The binder covers a patch of the target, an SH3b domain-containing protein, where largely hydrophobic strand residues are bordered by loops and scattered acidic side chains. It is a helical minibinder of 86 residues.

Target sequence: MTKPLLLTAFCLFSSSLYASPNCDRLAKIADDNGAIYGTKYSYTVKGPQGYRSYFHTAPSEQCKIKNVFIIPKDSVIAYQEFKNENELWLYVMYIGKNGVDTEGWVKAKDFKVSGRISPD

Starting binder: MISLQEYVKTPEGKRKLKQAIKALLRAYLASKEPGGVPLREALRLIEDVYDNLKEVLKIVGDPPVRETFEGIARLRERYRAALAAQ

Predicted starting complex, target first:
Amino acid sequence: MTKPLLLTAFCLFSSSLYASPNCDRLAKIADDNGAIYGTKYSYTVKGPQGYRSYFHTAPSEQCKIKNVFIIPKDSVIAYQEFKNENELWLYVMYIGKNGVDTEGWVKAKDFKVSGRISPD
Amino acid sequence: MISLQEYVKTPEGKRKLKQAIKALLRAYLASKEPGGVPLREALRLIEDVYDNLKEVLKIVGDPPVRETFEGIARLRERYRAALAAQ
Repeated sequence: MTKPLLLTAFCLFSSSLYASPNCDRLAKIADDNGAIYGTKYSYTVKGPQGYRSYFHTAPSEQCKIKNVFIIPKDSVIAYQEFKNENELWLYVMYIGKNGVDTEGWVKAKDFKVSGRISPD
Repeated sequence: MISLQEYVKTPEGKRKLKQAIKALLRAYLASKEPGGVPLREALRLIEDVYDNLKEVLKIVGDPPVRETFEGIARLRERYRAALAAQ
């Protein structure tokens, strides 16, 4: 019986089959399996002027949303995290000056903790 | 009661969490406004957070959520007292 080969082949084949970005499937996997944050801290985009932190429909470089980004000093609340592609990804909410909210996956490395939201 | 993690796996739980997050973010952004915001507006934002967290606490028993709510409730009472003193 070749259990190790069958498991390896299934896992590798499943990974290869889903490694091409099926962003809807990855988003569901991340939503189902991501760690839920408490909402204790705000996060702020770091980096030099002109840097852009893009929103993604799922935690993958290939799921970037064209022209949907935030810039240094923009603040968000992160409420879920998921590791993929050797990156920590955050699911965040951003509210623009016009009151329109945007949510999606961003790279955690783009952000720093910027304050406490909860009074204690 | 159930955990927040279990609650947010449901469509209703996810919607309620997002509503609470939006209220918290609005209150946070107002707290960073240069020159502040009018006291009545600050109270309105805090009451929005209060109402949303109260709804979540009907289902979820997590101590961090309860502690956050209790802090918001104390802040709400401080603003109500300050407004009444004007």

All structures here are predicted, and every verdict on binding is computed from them rather than measured. Each variant is built on the current lead, initially the starting binder, and compared with it.

Q: Does L24->F confer improved predicted recognition of the target?

A: No, predicted recognition worsens. In binder helix 2, L24 rests against target I117. With phenylalanine, the binder cannot be placed reliably, perhaps because the rigid ring is too bulky for this site.

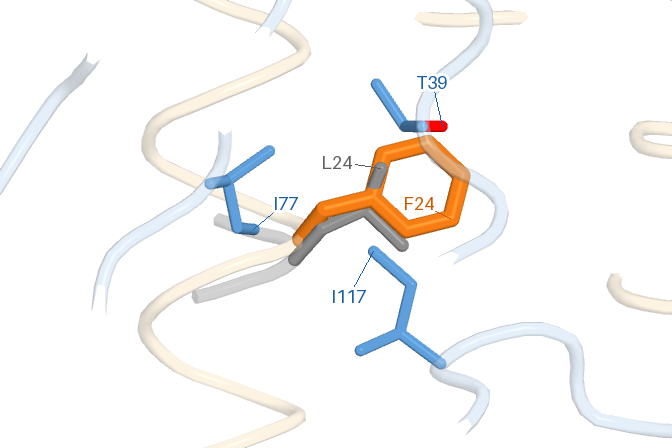
L24->F, with the old side chain in gray, the new one in orange and target T39, I77 and I117 in blue. Each close-up shows one of several predicted models, with close polar atoms joined by dashes; only those that persist from model to model count as bonds in the text.

Q: What is K22->I predicted to do to binding?

A: It weakens predicted binding. K22, in helix 2, lies against target M93 and forms a salt bridge with target D101. Isoleucine cannot supply that charge, a plausible cause of the loss, though the variant's position on the target is uncertain.

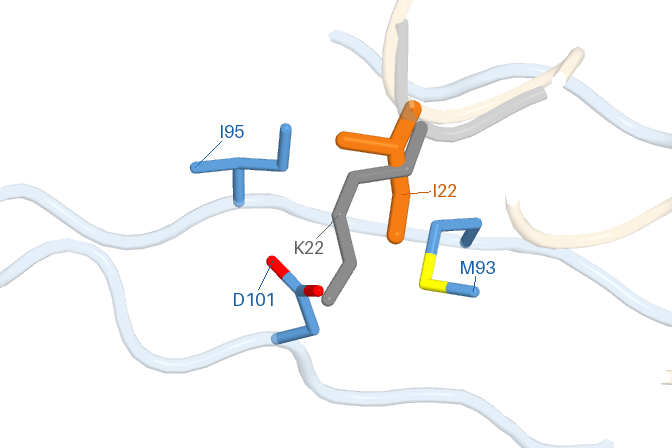
K22->I beside target M93, I95 and D101.

Q: Is I21->V expected to be affinity-enhancing or affinity-reducing?

A: It is expected to be neither. I21, in helix 2, touches target T39, I77, Y79 and M93, and the smaller valine keeps all but T39. Elsewhere, binder I72 loses target P119, while binder Q5 gains a hydrogen bond to the target I36 backbone and binder E67 pairs with target K40. These shifts may cancel out, and I21 stays.

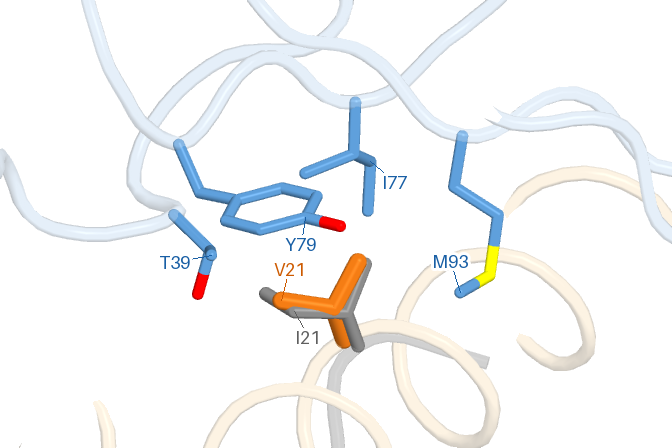
I21->V among target T39, I77, Y79 and M93.

Q: Does the L25->I variant represent an improvement in modelled binding?

A: No, it is a predicted regression. From helix 2, L25 nestles against target I77, M93, Y94 and I95, whereas isoleucine yields no dependable bound arrangement. The two are equal in size, so shape probably matters: isoleucine branches closer to the backbone.

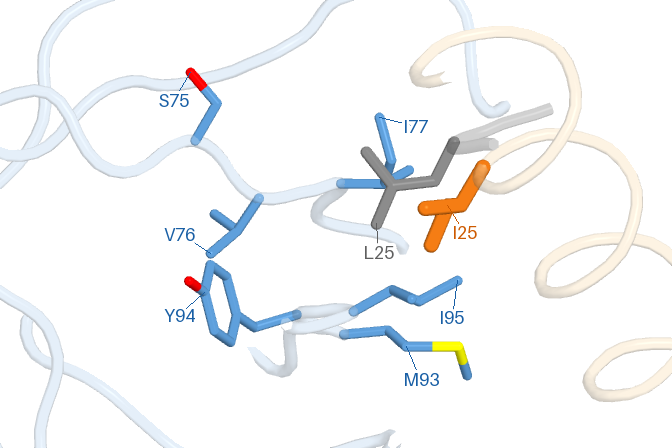
L25->I with target I77, M93, Y94 and I95.

Q: Do L17->Y and I72->F together confer improved predicted recognition?

A: Yes, predicted recognition improves greatly. L17, in helix 2, touches only target Y79. Tyrosine keeps that contact, reaches target T39 and hydrogen-bonds to the target Y37 backbone, which leucine's side chain cannot do. In helix 4, F72 meets target P119 as isoleucine does. Binder Q5 also gains a hydrogen bond to the target I36 backbone, and binder T68 a contact with target S118.

This comparison cannot divide the credit between the substitutions. Both are carried forward in the current lead.

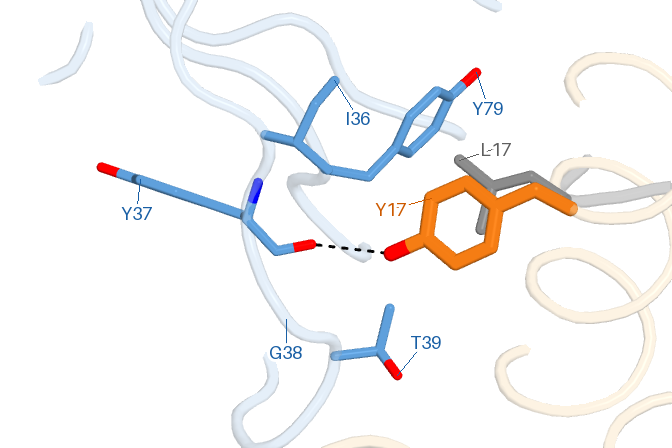
L17->Y with target I36, Y37, G38, T39 and Y79.

Q: What does Q5->W do to computed binding?

A: It weakens computed binding. Q5, in helix 1, leans on target I36 and hydrogen-bonds to the backbone of target G34 and I36. Tryptophan keeps only the packing, which suggests that a larger surface cannot replace the amide's bonds to this loop.

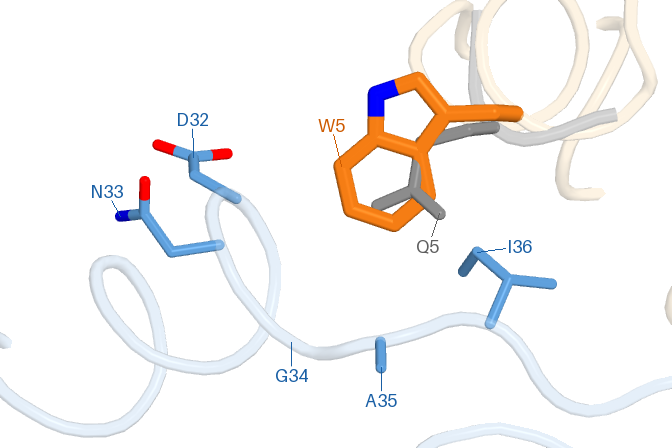
Q5->W beside target G34, A35 and I36.

Q: Is L4->Y expected to enhance or reduce affinity?

A: It is expected to reduce it sharply. L4, in helix 1, sits against target I36, but tyrosine only grazes that residue. The ring apparently fails to settle against the loop, giving up a hydrophobic contact for nothing in return.

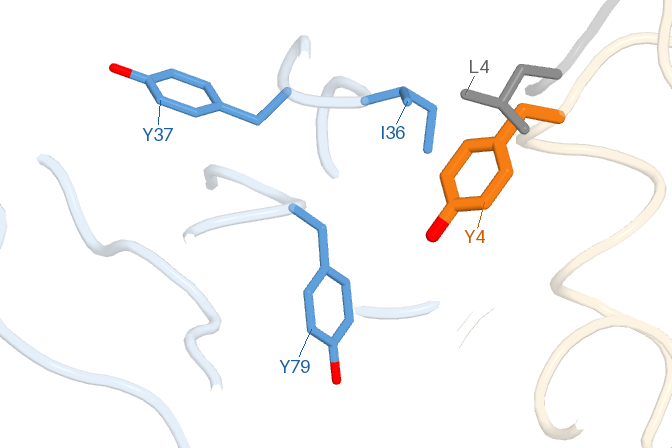
L4->Y with target I36, Y37 and Y79.

Q: Does the R78->K variant represent an improvement in predicted binding?

A: No; predicted binding is neither better nor worse. Neither side chain makes a lasting target contact from helix 4 in this comparison, and the positive charge is preserved, which may explain the indifference. R78 stays.

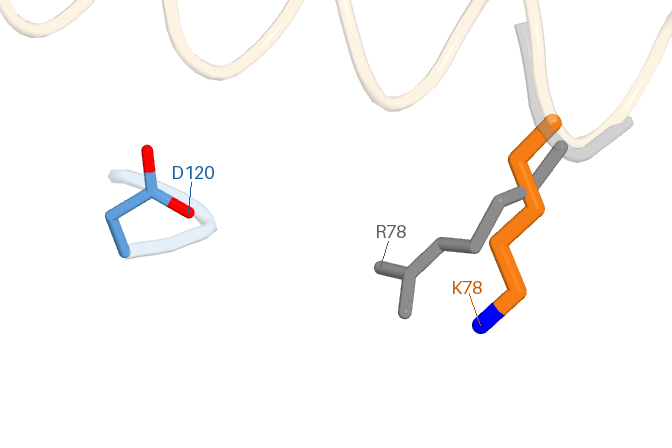
R78->K shown with target D120.

Q: Does Q5->V confer improved recognition in the predictions?

A: No, predicted recognition worsens. Valine still touches target I36 but cannot make glutamine's hydrogen bonds to the backbone of target G34 and I36. A new contact between binder Y28 and target R116 does not compensate. Both a large and a small replacement fare worse, pointing to the lost bonds as the cause.

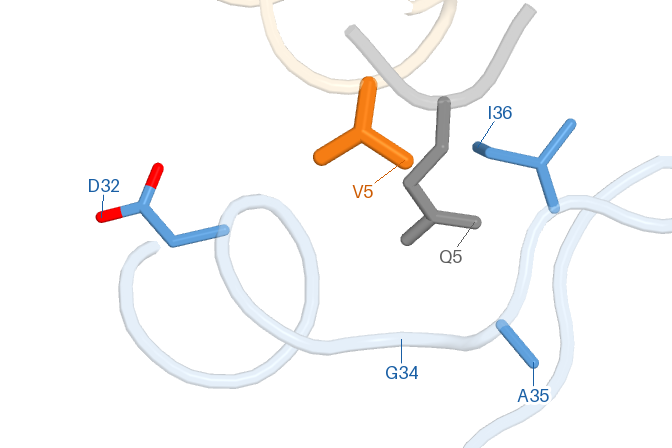
Q5->V beside target D32, G34, A35 and I36.

Q: What is L4->R predicted to do to binding?

A: It greatly strengthens predicted binding. Where leucine touches only target I36, arginine runs along target I36, Y37 and G38 and hydrogen-bonds to the I36 backbone. Its long, flexible chain probably follows the loop as tyrosine's ring cannot.

Helix 2 adjusts too. Binder K18 trades packing against target E103 for M93, binder K22 gains a salt bridge to target E103, binder L24 reaches target I77, and binder I21 loses target T39 and Y79. R4 joins the current lead.

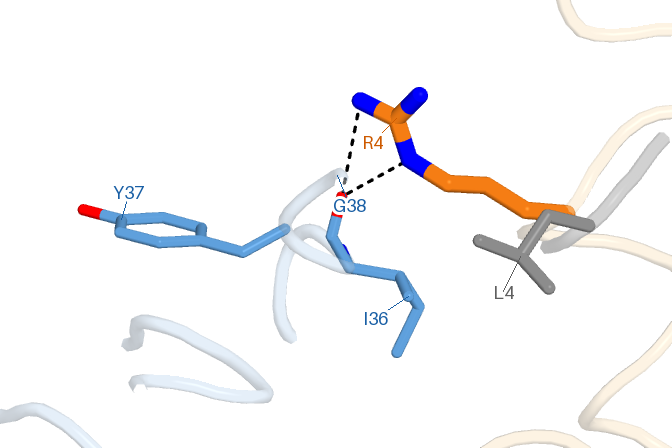
L4->R with target I36, Y37 and G38.

Q: Is K18->R expected to be affinity-enhancing or affinity-reducing?

A: It is expected to be strongly reducing. K18, in helix 2, lies across target Y79 and M93 and forms a salt bridge with target E103. Arginine keeps Y79 and E103 and adds a bridge to target D31, but gives up M93, while binder L24 loses target I77. The lost packing may outweigh the extra charge pair, though the contacts do not fully explain so large a drop.

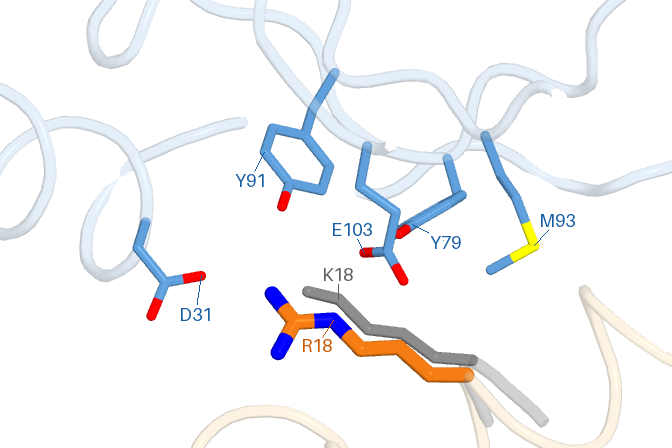
K18->R among target D31, Y79, M93 and E103.

Q: Does the variant with L24->M and L29->K represent an improvement in modelled binding?

A: No, modelled binding regresses. Binder L24 now touches target T39, I77 and I117, and methionine drops I77. Further along helix 2, L29 only brushes target S75 and I95, whereas lysine hydrogen-bonds to the backbone of target I95 and G96. Binder I21 also regains target Y79. Losing I77 could outweigh these gains, but neither substitution is tested alone, and neither is kept.

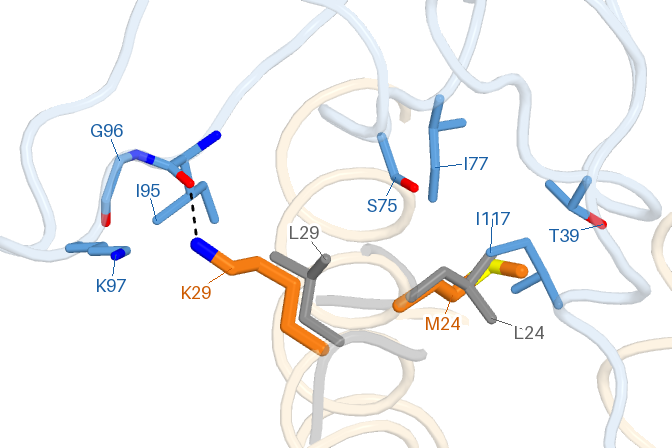
L24->M and L29->K with target T39, S75, I77, I95, G96 and I117.

Q: Does F72->Y confer improved predicted recognition of the target?

A: No; predicted recognition is essentially unaffected. Either ring rests on target P119. The hydroxyl adds a hydrogen bond to the target I117 backbone, but binder L24 loses target I77, possibly offsetting it. F72 stays.

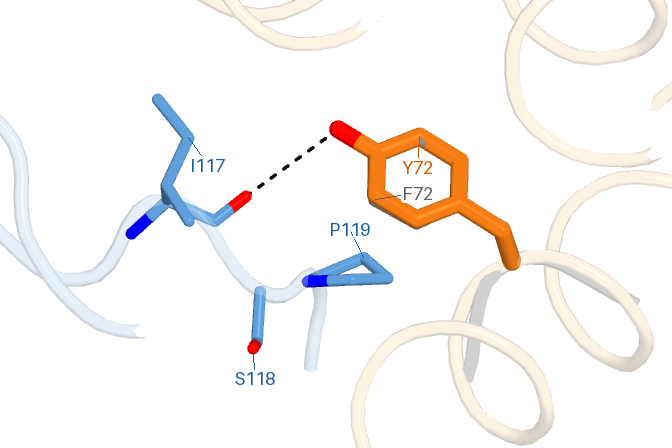
F72->Y beside target I117, S118 and P119.

Q: What does I21->L do to computed binding?

A: It strengthens computed binding. In the current lead, I21 touches target I77 and M93. Leucine keeps both and adds target Y79, although binder K22 loses its salt bridge to target E103. Valine also reaches Y79 in the earlier variant without benefit, so leucine's advantage may lie in its shape or its greater preference for helices. L21 is carried forward.

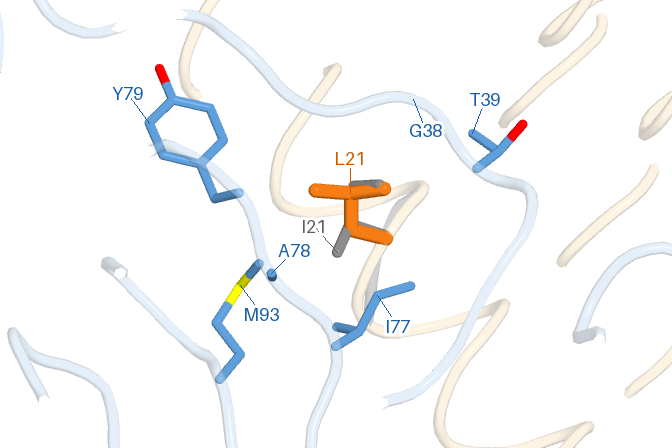
I21->L among target T39, I77, Y79 and M93.

Q: Is F72->I expected to enhance or reduce affinity?

A: It is expected to do neither. Both side chains lie against target P119, and F72 stays. Because this restores the starting residue at no evident cost, L17->Y probably supplies most of the gain in the earlier pairing.

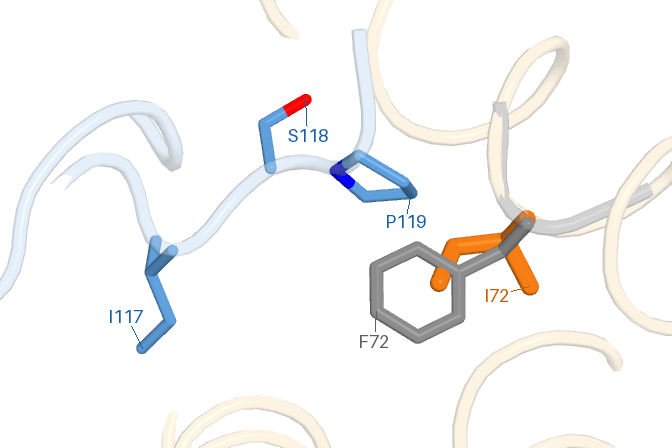
F72->I beside target I117, S118 and P119.

Q: Does the L75->H variant represent an improvement in predicted binding?

A: No; predicted binding is about the same. In helix 4, histidine touches target P119 as leucine does, while binder T68 loses target S118. This site seems to tolerate a more polar side chain, and the current lead is unchanged.

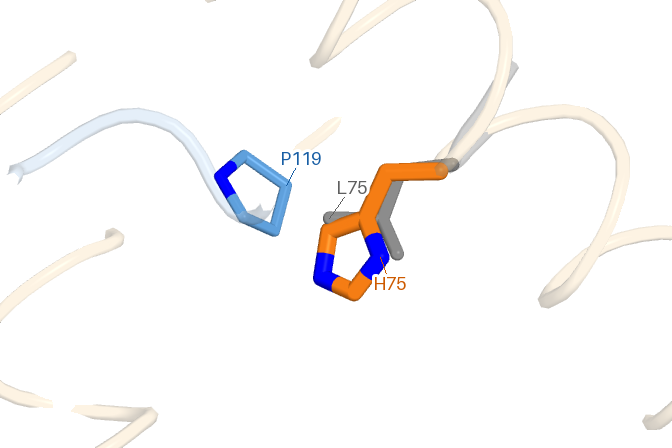
L75->H with target P119.

The best design overall carries L4->R, L17->Y, I21->L and I72->F. Its interface is confidently modelled, and it is predicted to bind far better than the starting binder.

Final binder: MISRQEYVKTPEGKRKYKQALKALLRAYLASKEPGGVPLREALRLIEDVYDNLKEVLKIVGDPPVRETFEGFARLRERYRAALAAQ

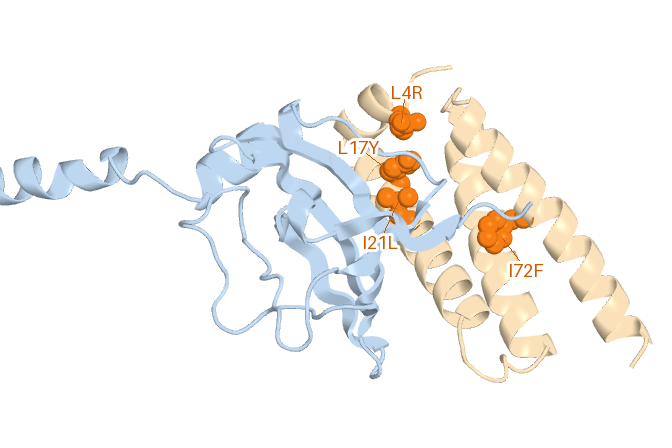
The final complex, with the target in pale blue, the binder in pale orange and the side chains that differ from the start as orange spheres.

Against this target, the predictions favor side chains that hydrogen-bond to the backbone of the target loop from G34 to Y37 while packing along it. Binder R4, Q5 and Y17 do both. Tyrosine at position 4 and tryptophan or valine at position 5 are disfavored.

Over the hydrophobic patch around target I77, Y79 and M93, they favor leucines at binder positions 21, 24 and 25, flanked by lysines at 18 and 22 that touch target M93 and pair with target E103 and D101, respectively. Phenylalanine at 24 and isoleucine at 22 are best avoided, and even the conservative L25->I and K18->R reduce predicted binding.

Near target P119, the predictions are more permissive, accepting isoleucine, phenylalanine or tyrosine at binder position 72 and leucine or histidine at 75. Across the interface, they show no reward for an added polar contact when binder position 24 also loses its packing against target I77.